The target is a coil-containing protein from an unclassified Caudoviricetes virus, possibly just one domain of it.

Target sequence: MARTTVNTTDTYQEIAAGRCVITVIRSGRYYFNDVNLDANASLSYYKAGEQVVQTEAKPTFARGAGGTVIVDQEG

Starting antibody Fv, numbered sequentially along each chain: VH: QVQLVESGGGVVQPGRSLRLSCASSGFSISNSMMHWVRQPPGKGLEWVAFIGTRIDFEYYSDSVKGRFTISRDNSKNTVYLQMNSLRAEDTALYYCARAATGYGNDGVFDYWGQGTLVTVSS VL: EIVLTQSPSSLSASVQDRVTITCRASQVIEDELAWFQQKPGKAPKLLIYAASNLQSGVPSRFRGSGSGTDFTLTISSLQPEDFATYYCQQNDVISYTFGGGTKVDIK

Computed backbone of the complex, before any changes:
């Protein structure tokens, strides 16, 4: 697994290209999705330490102003 | 009843290694984030590391990053802390702690062991 | 790193006194703050989580309040068993951090 640290913003950015585990480092509001990059999509609250697992081999995009996550990707 | 028992502490010279264990009972460590927290004698608490639940995801404080490795063996219900390149400032009582699971209190340490003392002295 | 500043560092009070301990965070952590009690030779014990929620089994004389950066632990009627050191801890951002502690002595 390759590990990266991502500081999220209020615009979408690709954080993973395939299967991954996202660990929330800073509690906050985030949107993680692979489709429909709607700038107005509702954010969900995540507490620091929560993990989001992407089991499908497709990209994941993130939005969340002031956020920080660690992304572990399959190599 | 939840119980955490740390072991593996001792007196070692700087630059040496120790491996700590946290034997757990009364719950499955596979369902909880597990942490190491240390306390130098007569001083306050310092978070050291955690290991996640779904994938063995590890995260470390800056003070130990690159020197310590947290791991788990779910079949033994045990968490480990491999401490390499030990320094005098690593001298502390090392606690194992469980992060609470449940509504509204995730990431809060609801159960602690009694600690195992590590002394790094020349 | 989020710094938590506790005050006072120590205090003395009589049984049945109202005791107030404060914790100030160096940046906004909303309500992601916990309070712990530690007696000499013992592991810390969780009292309050998410700033104001009483942990199961903790006496109701303990009360947490505050949000954002300023937090308070209140013991409404101090008992002899409350002689301990109290720590705040933020869990808004990994690496989690603790306050420096407040030692409460019974007169």
């Amino acid at each position: 697994m390759a590990r990266t640290t991502v500081n999220t913003t209020d615009t979408y950015q690709e954080i993973a290209a395939g299967r991954c585990v996202i660990t929330v480092i800073r509690s906050g509001r985030y949107y993680f999705n692979d489709v429909n990059l709607d700038a107005n999509a509702s954010l969900s609250y995540y507490k620091a330490g929560e993990q989001v697992v992407q089991t499908e081999a497709k990209p994941t995009f993130a939005r969340g102003a002031g956020g920080t996550v660690i992304v572990d990707q399959e190599g | 009843q939840v119980q955490l028992v740390e072991s593996g502490g001792g007196v070692v010279q700087p630059g040496r290694s120790l491996r700590l264990s946290c034997a757990s009972s009364g719950f499955s460590i596979s369902n909880s984030m597990m942490h190491w927290v240390r306390q130098p004698p007569g001083k306050g608490l310092e978070w050291v590391a955690f290991i996640g639940t779904r994938i063995d995801f590890e995260y470390y404080s800056d003070s130990v990053k690159g020197r310590f490795t947290i791991s788990r063996d779910n079949s033994k219900n045990t968490v480990y802390l491999q401490m390499n390149s030990l320094r005098a400032e690593d001298t502390a009582l090392y606690y194992c702690a469980r992060a609470a699971t449940g509504y509204g209190n995730d990431g809060v340490f609801d159960y602690w062991g009694q600690g195992t003392l590590v002394t790094v002295s020349s | 790193e989020i710094v938590l500043t506790q005050s006072p560092s120590s205090l003395s009070a009589s049984v049945q006194d109202r005791v107030t301990i404060t914790c100030r965070a160096s940046q906004v952590i909303e309500d992601e703050l916990a309070w712990f009690q530690q007696k000499p030779g013992k592991a810390p014990k969780l009292l309050i989580y998410a700033a104001s929620n009483l942990q199961s089994g903790v006496p109701s004389r303990f009360r947490g309040s505050g949000s954002g950066t300023d937090f308070t632990l209140t013991i409404s009627s101090l008992q002899p068993e409350d002689f301990a050191t109290y720590y705040c801890q933020q869990n808004d951002v990994i690496s989690y951090t603790f306050g420096g502690g407040t030692k409460v002595d019974i007169k």

None of the binders we discuss has been made or tested, so every structure and every effect on binding is a computed prediction.

## Mutant 1: light-chain D92H

We begin in CDR-L3, where light-chain D92H trades a negative charge for a mostly neutral ring. We cannot say what D92 touches, because the starting antibody, our reference, has no reliable placement on the target.

Once D92H is introduced, the antibody is predicted to become a weaker binder. Its placement is just as uncertain, so we have no contacts to explain why, and we keep the reference.

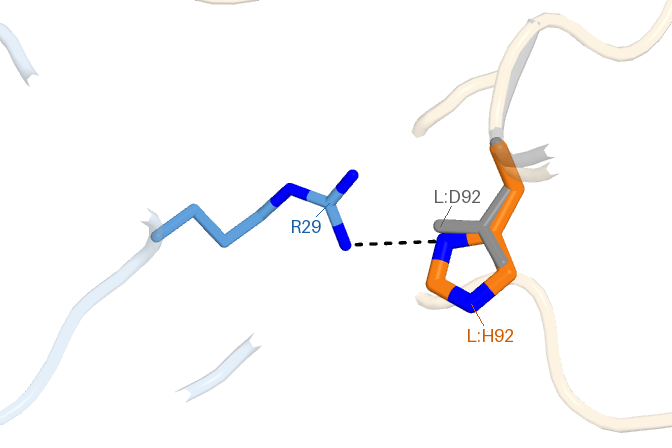
Light-chain D92H near target R29, with the old binder laid onto the new pose; in the close-ups, old side chains are gray, new ones orange and target residues blue. These views use one predicted model apiece and draw its polar contacts as dashes; the text follows the consensus of the predictions, so the two can differ.

## Mutant 2: heavy-chain T53Q/G104Q, light-chain Q27D

Heavy-chain T53Q/G104Q puts glutamines into CDR-H2 and CDR-H3, while light-chain Q27D adds a negative charge to CDR-L1. None of the old residues has a known partner.

If we introduce all three, the predicted verdict is essentially no change. The antibody still finds no clear site, and we cannot tell whether the substitutions are individually neutral or cancel out. They are not carried forward.

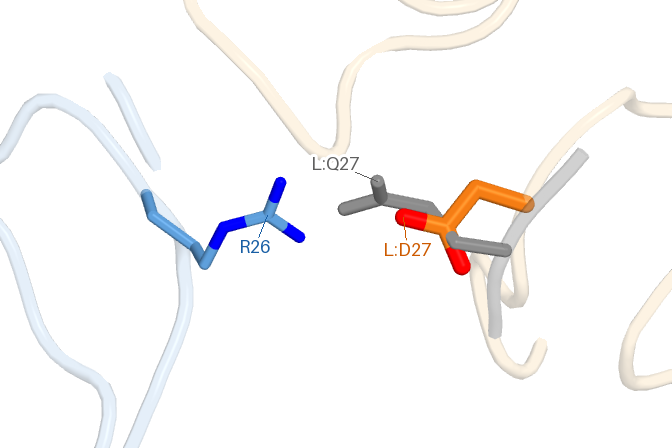
Light-chain Q27D, shown with target R26.

## Mutant 3: heavy-chain G104D, light-chain N91Y/V93S

Heavy-chain G104D places an acid in CDR-H3, and light-chain N91Y/V93S makes one CDR-L3 position aromatic and another small and polar. Again, we have no trustworthy contacts to start from.

This entry is a predicted regression from the reference. With the complex still undefined, we can neither give a structural reason nor blame any one substitution.

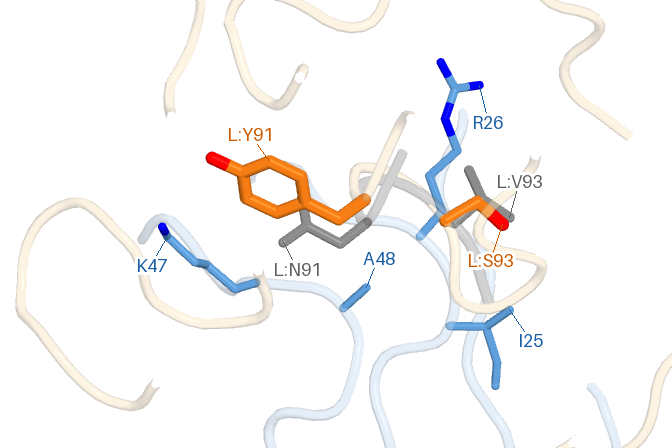
Light-chain N91Y/V93S, shown with target I25, R26, K47 and A48.

## Mutant 4: light-chain E32T

Light-chain E32T replaces a long, acidic side chain in CDR-L1 with a short, uncharged one. What E32 touches in the reference is unknown.

With threonine in place, the antibody is expected to bind more weakly. No dependable binding mode emerges to account for that, and E32 stays.

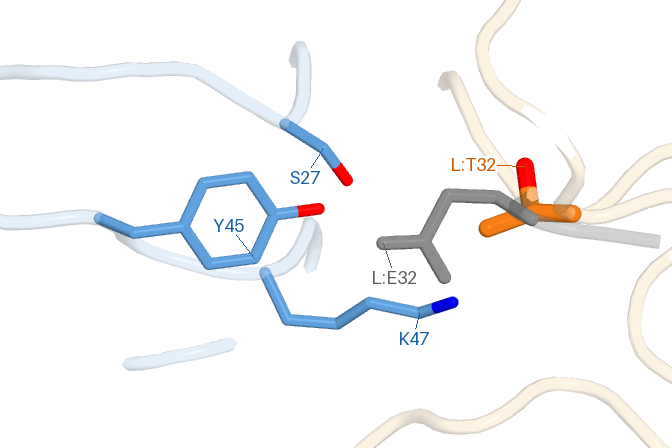
Light-chain E32T, shown with target S27, Y45 and K47.

## Mutant 5: heavy-chain F57P

In CDR-H2, heavy-chain F57P exchanges an aromatic ring for proline, which restricts the backbone. F57, too, has no partner we can name.

If proline goes in, the computed verdict is impairment. The antibody remains unplaced, so the cause is open, and our reference is still the starting design.

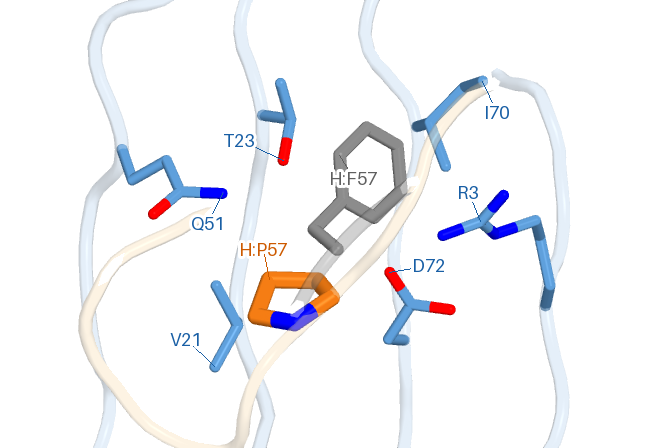
Heavy-chain F57P, shown with target R3, V21, T23, Q51, I70 and D72.

## Mutant 6: heavy-chain R54F/F57P, light-chain D92H

Now heavy-chain F57P and light-chain D92H return together, joined by heavy-chain R54F, which swaps a positive charge in CDR-H2 for a hydrophobic ring. The old residues have no established contacts.

This combination is a predicted improvement and becomes the reference. For the first time, we have an interface to read. Heavy-chain F54 rests on target V21 and V53, while P57 only grazes target R3, T23, Q51 and D72. Light-chain H92 lies against target S27 and hydrogen-bonds to it, including from backbone to backbone.

Two valines on target strands plausibly suit phenylalanine better than a charged arginine. But R54F is never tried alone, and each of its companions was unfavorable alone, so the credit belongs to the combination. A substitution's value can depend on what accompanies it.

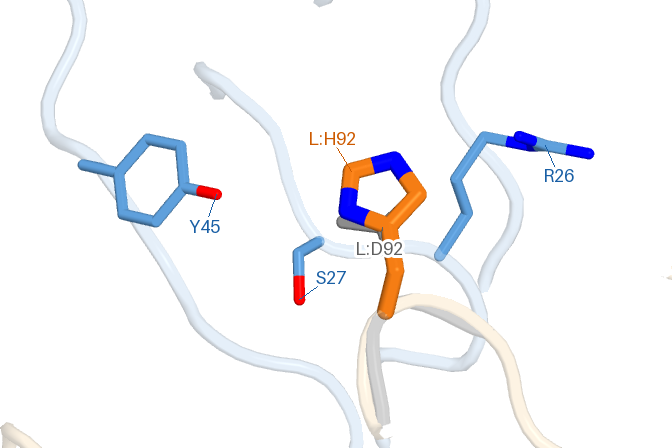
Light-chain D92H, shown with target R26, S27 and Y45.

## Mutant 7: light-chain I94V

Light-chain I94V trims one methyl group from CDR-L3. I94 sits against target I25 and A48, and its backbone hydrogen-bonds to the backbone of I25.

Once I94V is introduced, the modelled binder is neither noticeably tighter nor weaker. Valine keeps the same contacts. That makes sense if the position needs its backbone bond and a modest hydrophobic side chain, which either residue can supply. We stay with I94.

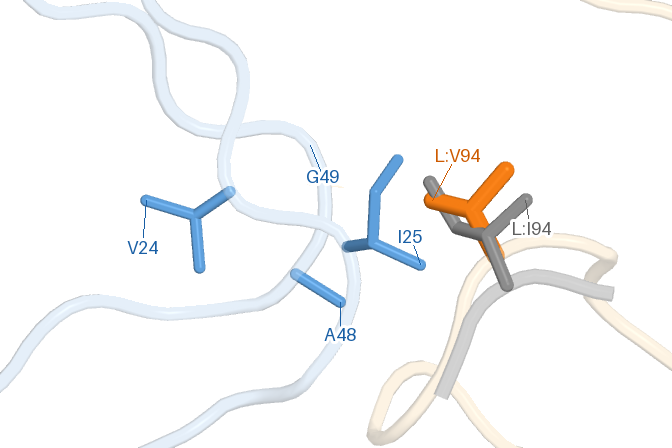
Light-chain I94V, shown with target V24, I25, A48 and G49.

## Mutant 8: heavy-chain M33N

In CDR-H1, heavy-chain M33N replaces a flexible, nonpolar side chain with a shorter amide. M33 lies against target G49 and Q51.

If asparagine is introduced, the predicted verdict is improvement. N33 hydrogen-bonds to the backbone of target G49 and to Q51. Glycine leaves its backbone accessible and glutamine is polar, so the likely explanation is that asparagine satisfies groups that methionine merely covered. We carry M33N forward in the new reference.

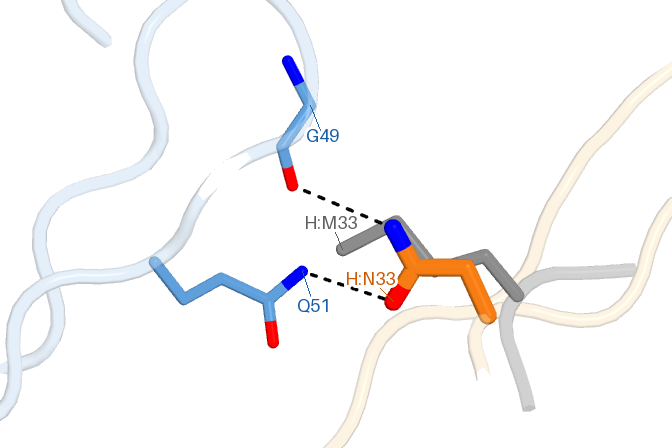
Heavy-chain M33N, shown with target G49 and Q51.

## Mutant 9: heavy-chain I55M/P57Y/D106M

Next comes heavy-chain I55M/P57Y/D106M. In CDR-H2, I55 contacts target M1, V21 and D72, and P57 brushes target R3, T23 and D72. In CDR-H3, D106 sits against target G49.

This entry is computed to fall behind the reference. M55 keeps only target M1, Y57 leans on target V21 and D72, and M106 reaches target G49 and E50. Elsewhere, light-chain E30 gains a hydrogen bond to target Y45. However, heavy-chain N33 loses its bond to the target G49 backbone, and heavy-chain T53 loses its bonds to target Q51.

The new side chains may be displacing that polar network, at a cost their own contacts do not repay. We cannot single one out, and we keep none.

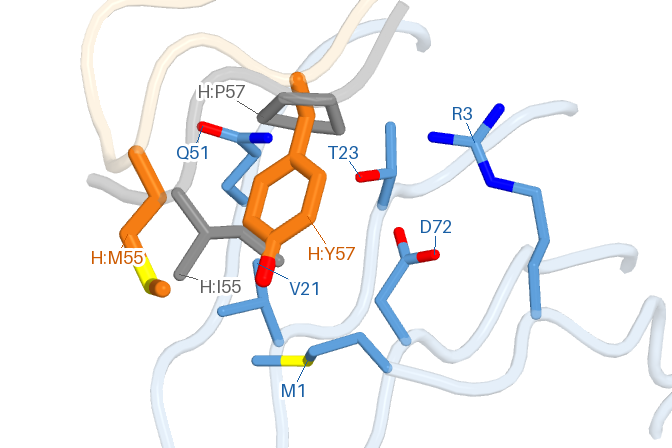
Heavy-chain I55M/P57Y, shown with target M1, R3, V21, T23, Q51 and D72.

## Mutant 10: heavy-chain Y59W

Heavy-chain Y59W enlarges an aromatic residue in CDR-H2. Y59 lies across target R3, T23, I25 and I70, and hydrogen-bonds to T23.

Once tryptophan is introduced, the antibody is predicted to become a far weaker binder. W59 retains only target I70, and the salt bridge between light-chain E32 and target K47 also disappears. Tyrosine apparently matches this mixed surface in both shape and polarity, whereas tryptophan is bulkier and lacks the hydroxyl. Y59 stays.

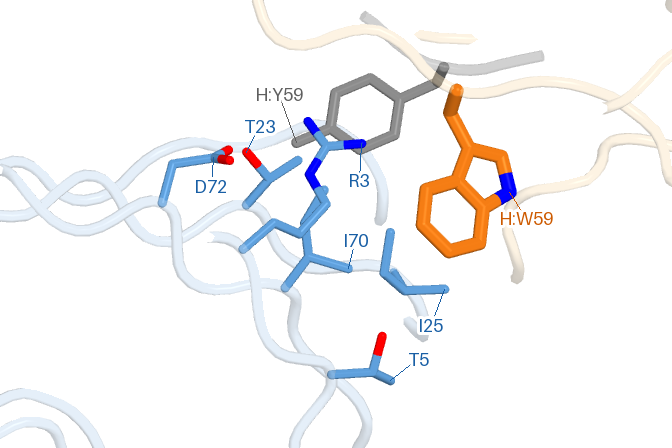
Heavy-chain Y59W, shown with target R3, T5, T23, I25, I70 and D72.

## Mutant 11: heavy-chain G52I/F54V/Y59A

Staying in CDR-H2, heavy-chain G52I/F54V/Y59A adds bulk at one position and removes rings from two. G52 just skims target Q51, F54 covers target V21 and V53, and Y59 has the broad footprint we just saw.

If these go in together, the predicted verdict is severe impairment, and the antibody no longer has a credible placement. Losing both rings probably strips away much of the loop's packing, and isoleucine may not fit where glycine sat. We cannot separate these effects, and the reference stands.

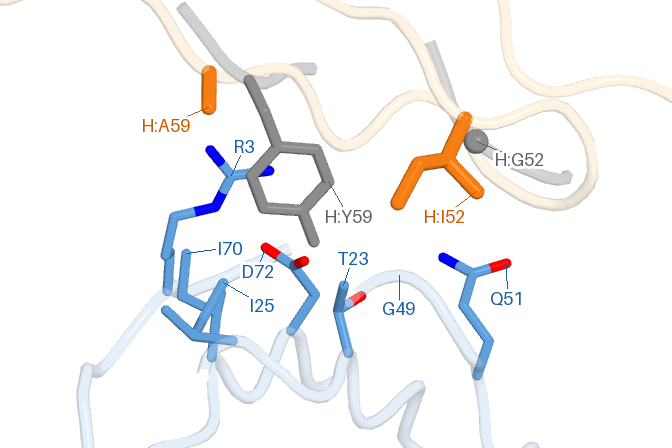
Heavy-chain G52I/Y59A, shown with target R3, T23, I25, G49, Q51, I70 and D72.

## Mutant 12: light-chain Y96V

Back in CDR-L3, light-chain Y96V replaces tyrosine with a small, branched side chain. Y96 hydrogen-bonds to the backbone of target A48.

This entry is a large predicted regression, and the binding mode becomes uncertain. Valine has neither the reach nor the hydroxyl to make that bond, and losing the ring may also deprive the neighboring loops of support. Because this substitution comes alone, it is direct evidence that the modelled complex depends on Y96, which we keep.

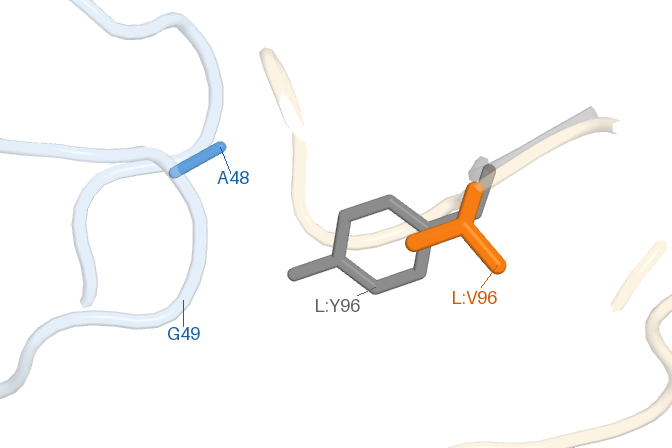
Light-chain Y96V near target A48 and G49, with the mutant laid onto the earlier design's pose.

## Mutant 13: heavy-chain G104W/N105E, light-chain I94N

Heavy-chain G104W/N105E adds bulk and charge to CDR-H3, and light-chain I94N makes a hydrophobic position polar. G104 only lightly meets target K47 and E50, and N105 has no persistent partner. I94 rests on target I25, with their backbones hydrogen-bonded.

With all three introduced, the antibody is expected to bind much more weakly, and we can no longer place it reliably. Unlike the tolerated valine, asparagine offers target I25 a polar group. Tryptophan could also crowd the interface, and glutamate could repel target E50. Any of these might contribute, and the reference is unchanged.

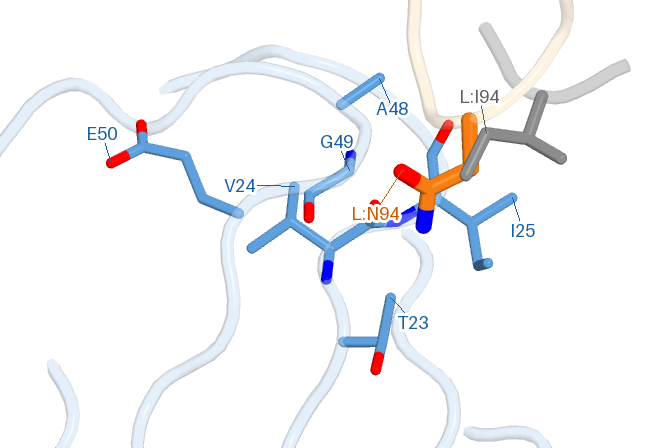
Light-chain I94N near target T23, V24, I25, A48, G49 and E50, with the mutant laid onto the earlier design's pose.

## Mutant 14: light-chain V93W

Light-chain V93W puts a large ring between H92 and I94 in CDR-L3. V93 sits against target R26.

If tryptophan is introduced, the modelled verdict is impairment. W93 touches target I25 as well as R26, but the antibody shifts on the target. Accommodating the ring probably disturbs the fit of the rest of the interface, so touching more of the target does not pay here. We keep V93.

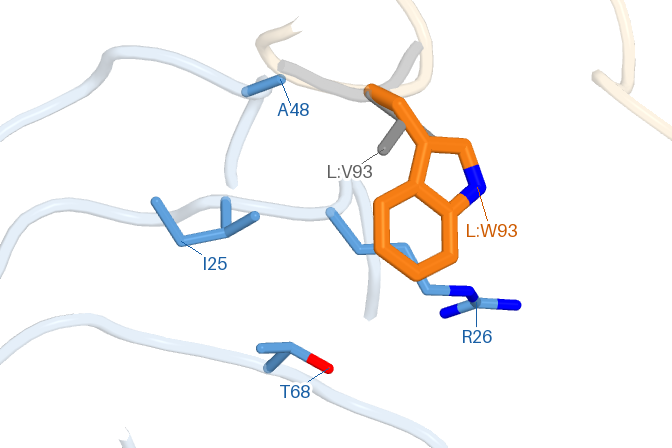
Light-chain V93W, shown with target I25, R26, A48 and T68.

## Mutant 15: heavy-chain D106S

Heavy-chain D106S replaces an acid in CDR-H3 with a small, neutral hydroxyl side chain. D106 lies against target G49.

This entry is a predicted improvement on the reference, and we adopt it. S106 now lies against target K47, while light-chain E32 loses its salt bridge to that lysine. The contacts alone do not explain the gain. One possibility is that aspartate pays a price for sitting at the interface without a charged partner, and serine avoids that cost.

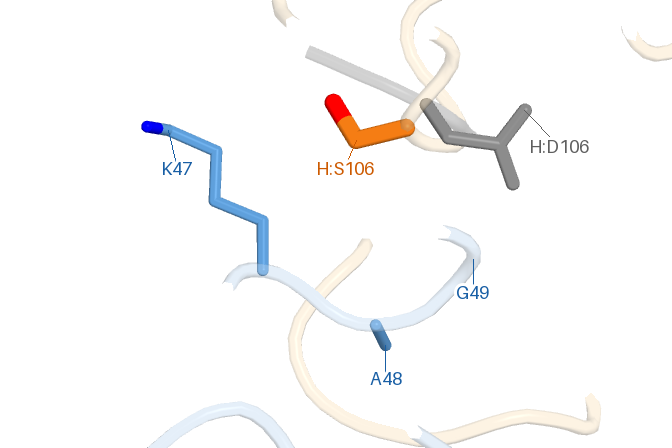
Heavy-chain D106S, shown with target K47, A48 and G49.

## The final design and what the target wants

Our best design carries heavy-chain M33N/R54F/F57P/D106S and light-chain D92H. It is predicted to bind far better than the starting antibody, although its modelled interface is only moderately certain.

Final sequence: VH: QVQLVESGGGVVQPGRSLRLSCASSGFSISNSNMHWVRQPPGKGLEWVAFIGTFIDPEYYSDSVKGRFTISRDNSKNTVYLQMNSLRAEDTALYYCARAATGYGNSGVFDYWGQGTLVTVSS VL: EIVLTQSPSSLSASVQDRVTITCRASQVIEDELAWFQQKPGKAPKLLIYAASNLQSGVPSRFRGSGSGTDFTLTISSLQPEDFATYYCQQNHVISYTFGGGTKVDIK

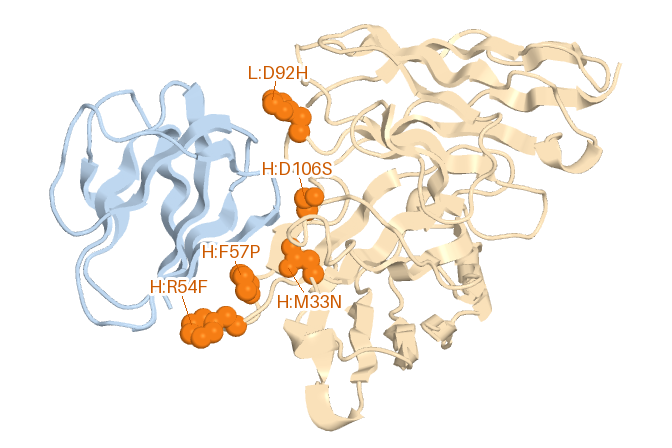
The whole final complex, with the target in pale blue, the binder in pale orange and side chains that differ from the start as orange spheres.

So what do the predictions favor? On the target's strands, they favor well-fitted rings and hydrophobic side chains from the heavy chain. F54 covers target V21, V53 and T55, with I55 beside it on target V21 and D72. Y59 spans target R3, T23, I25 and I70 and bonds to T23, a job tryptophan does not reproduce.

Around target G49 and Q51, they favor compact polar residues: heavy-chain N33 bonds to the G49 backbone, and heavy-chain T53 to Q51. Near target K47, heavy-chain position 106 does better with serine than aspartate, and heavy-chain Y103 adds packing.

Along the target's loops, they favor backbone pairing, with light-chain H92 meeting target S27 and light-chain I94 meeting target I25. Position 94 accepts isoleucine or valine, while the smaller valine is preferred to tryptophan at light-chain position 93. Light-chain Y96 is worth preserving for its bond to the target A48 backbone. Polar light-chain residues complete this edge, with Q27 bonding to target R26 and E32 to target S27 and Y45.

The predictions argue against removing the interface's aromatic anchors, forcing in tryptophan where a smaller residue already fits, and gaining packing at the expense of the hydrogen bonds around target G49 and Q51.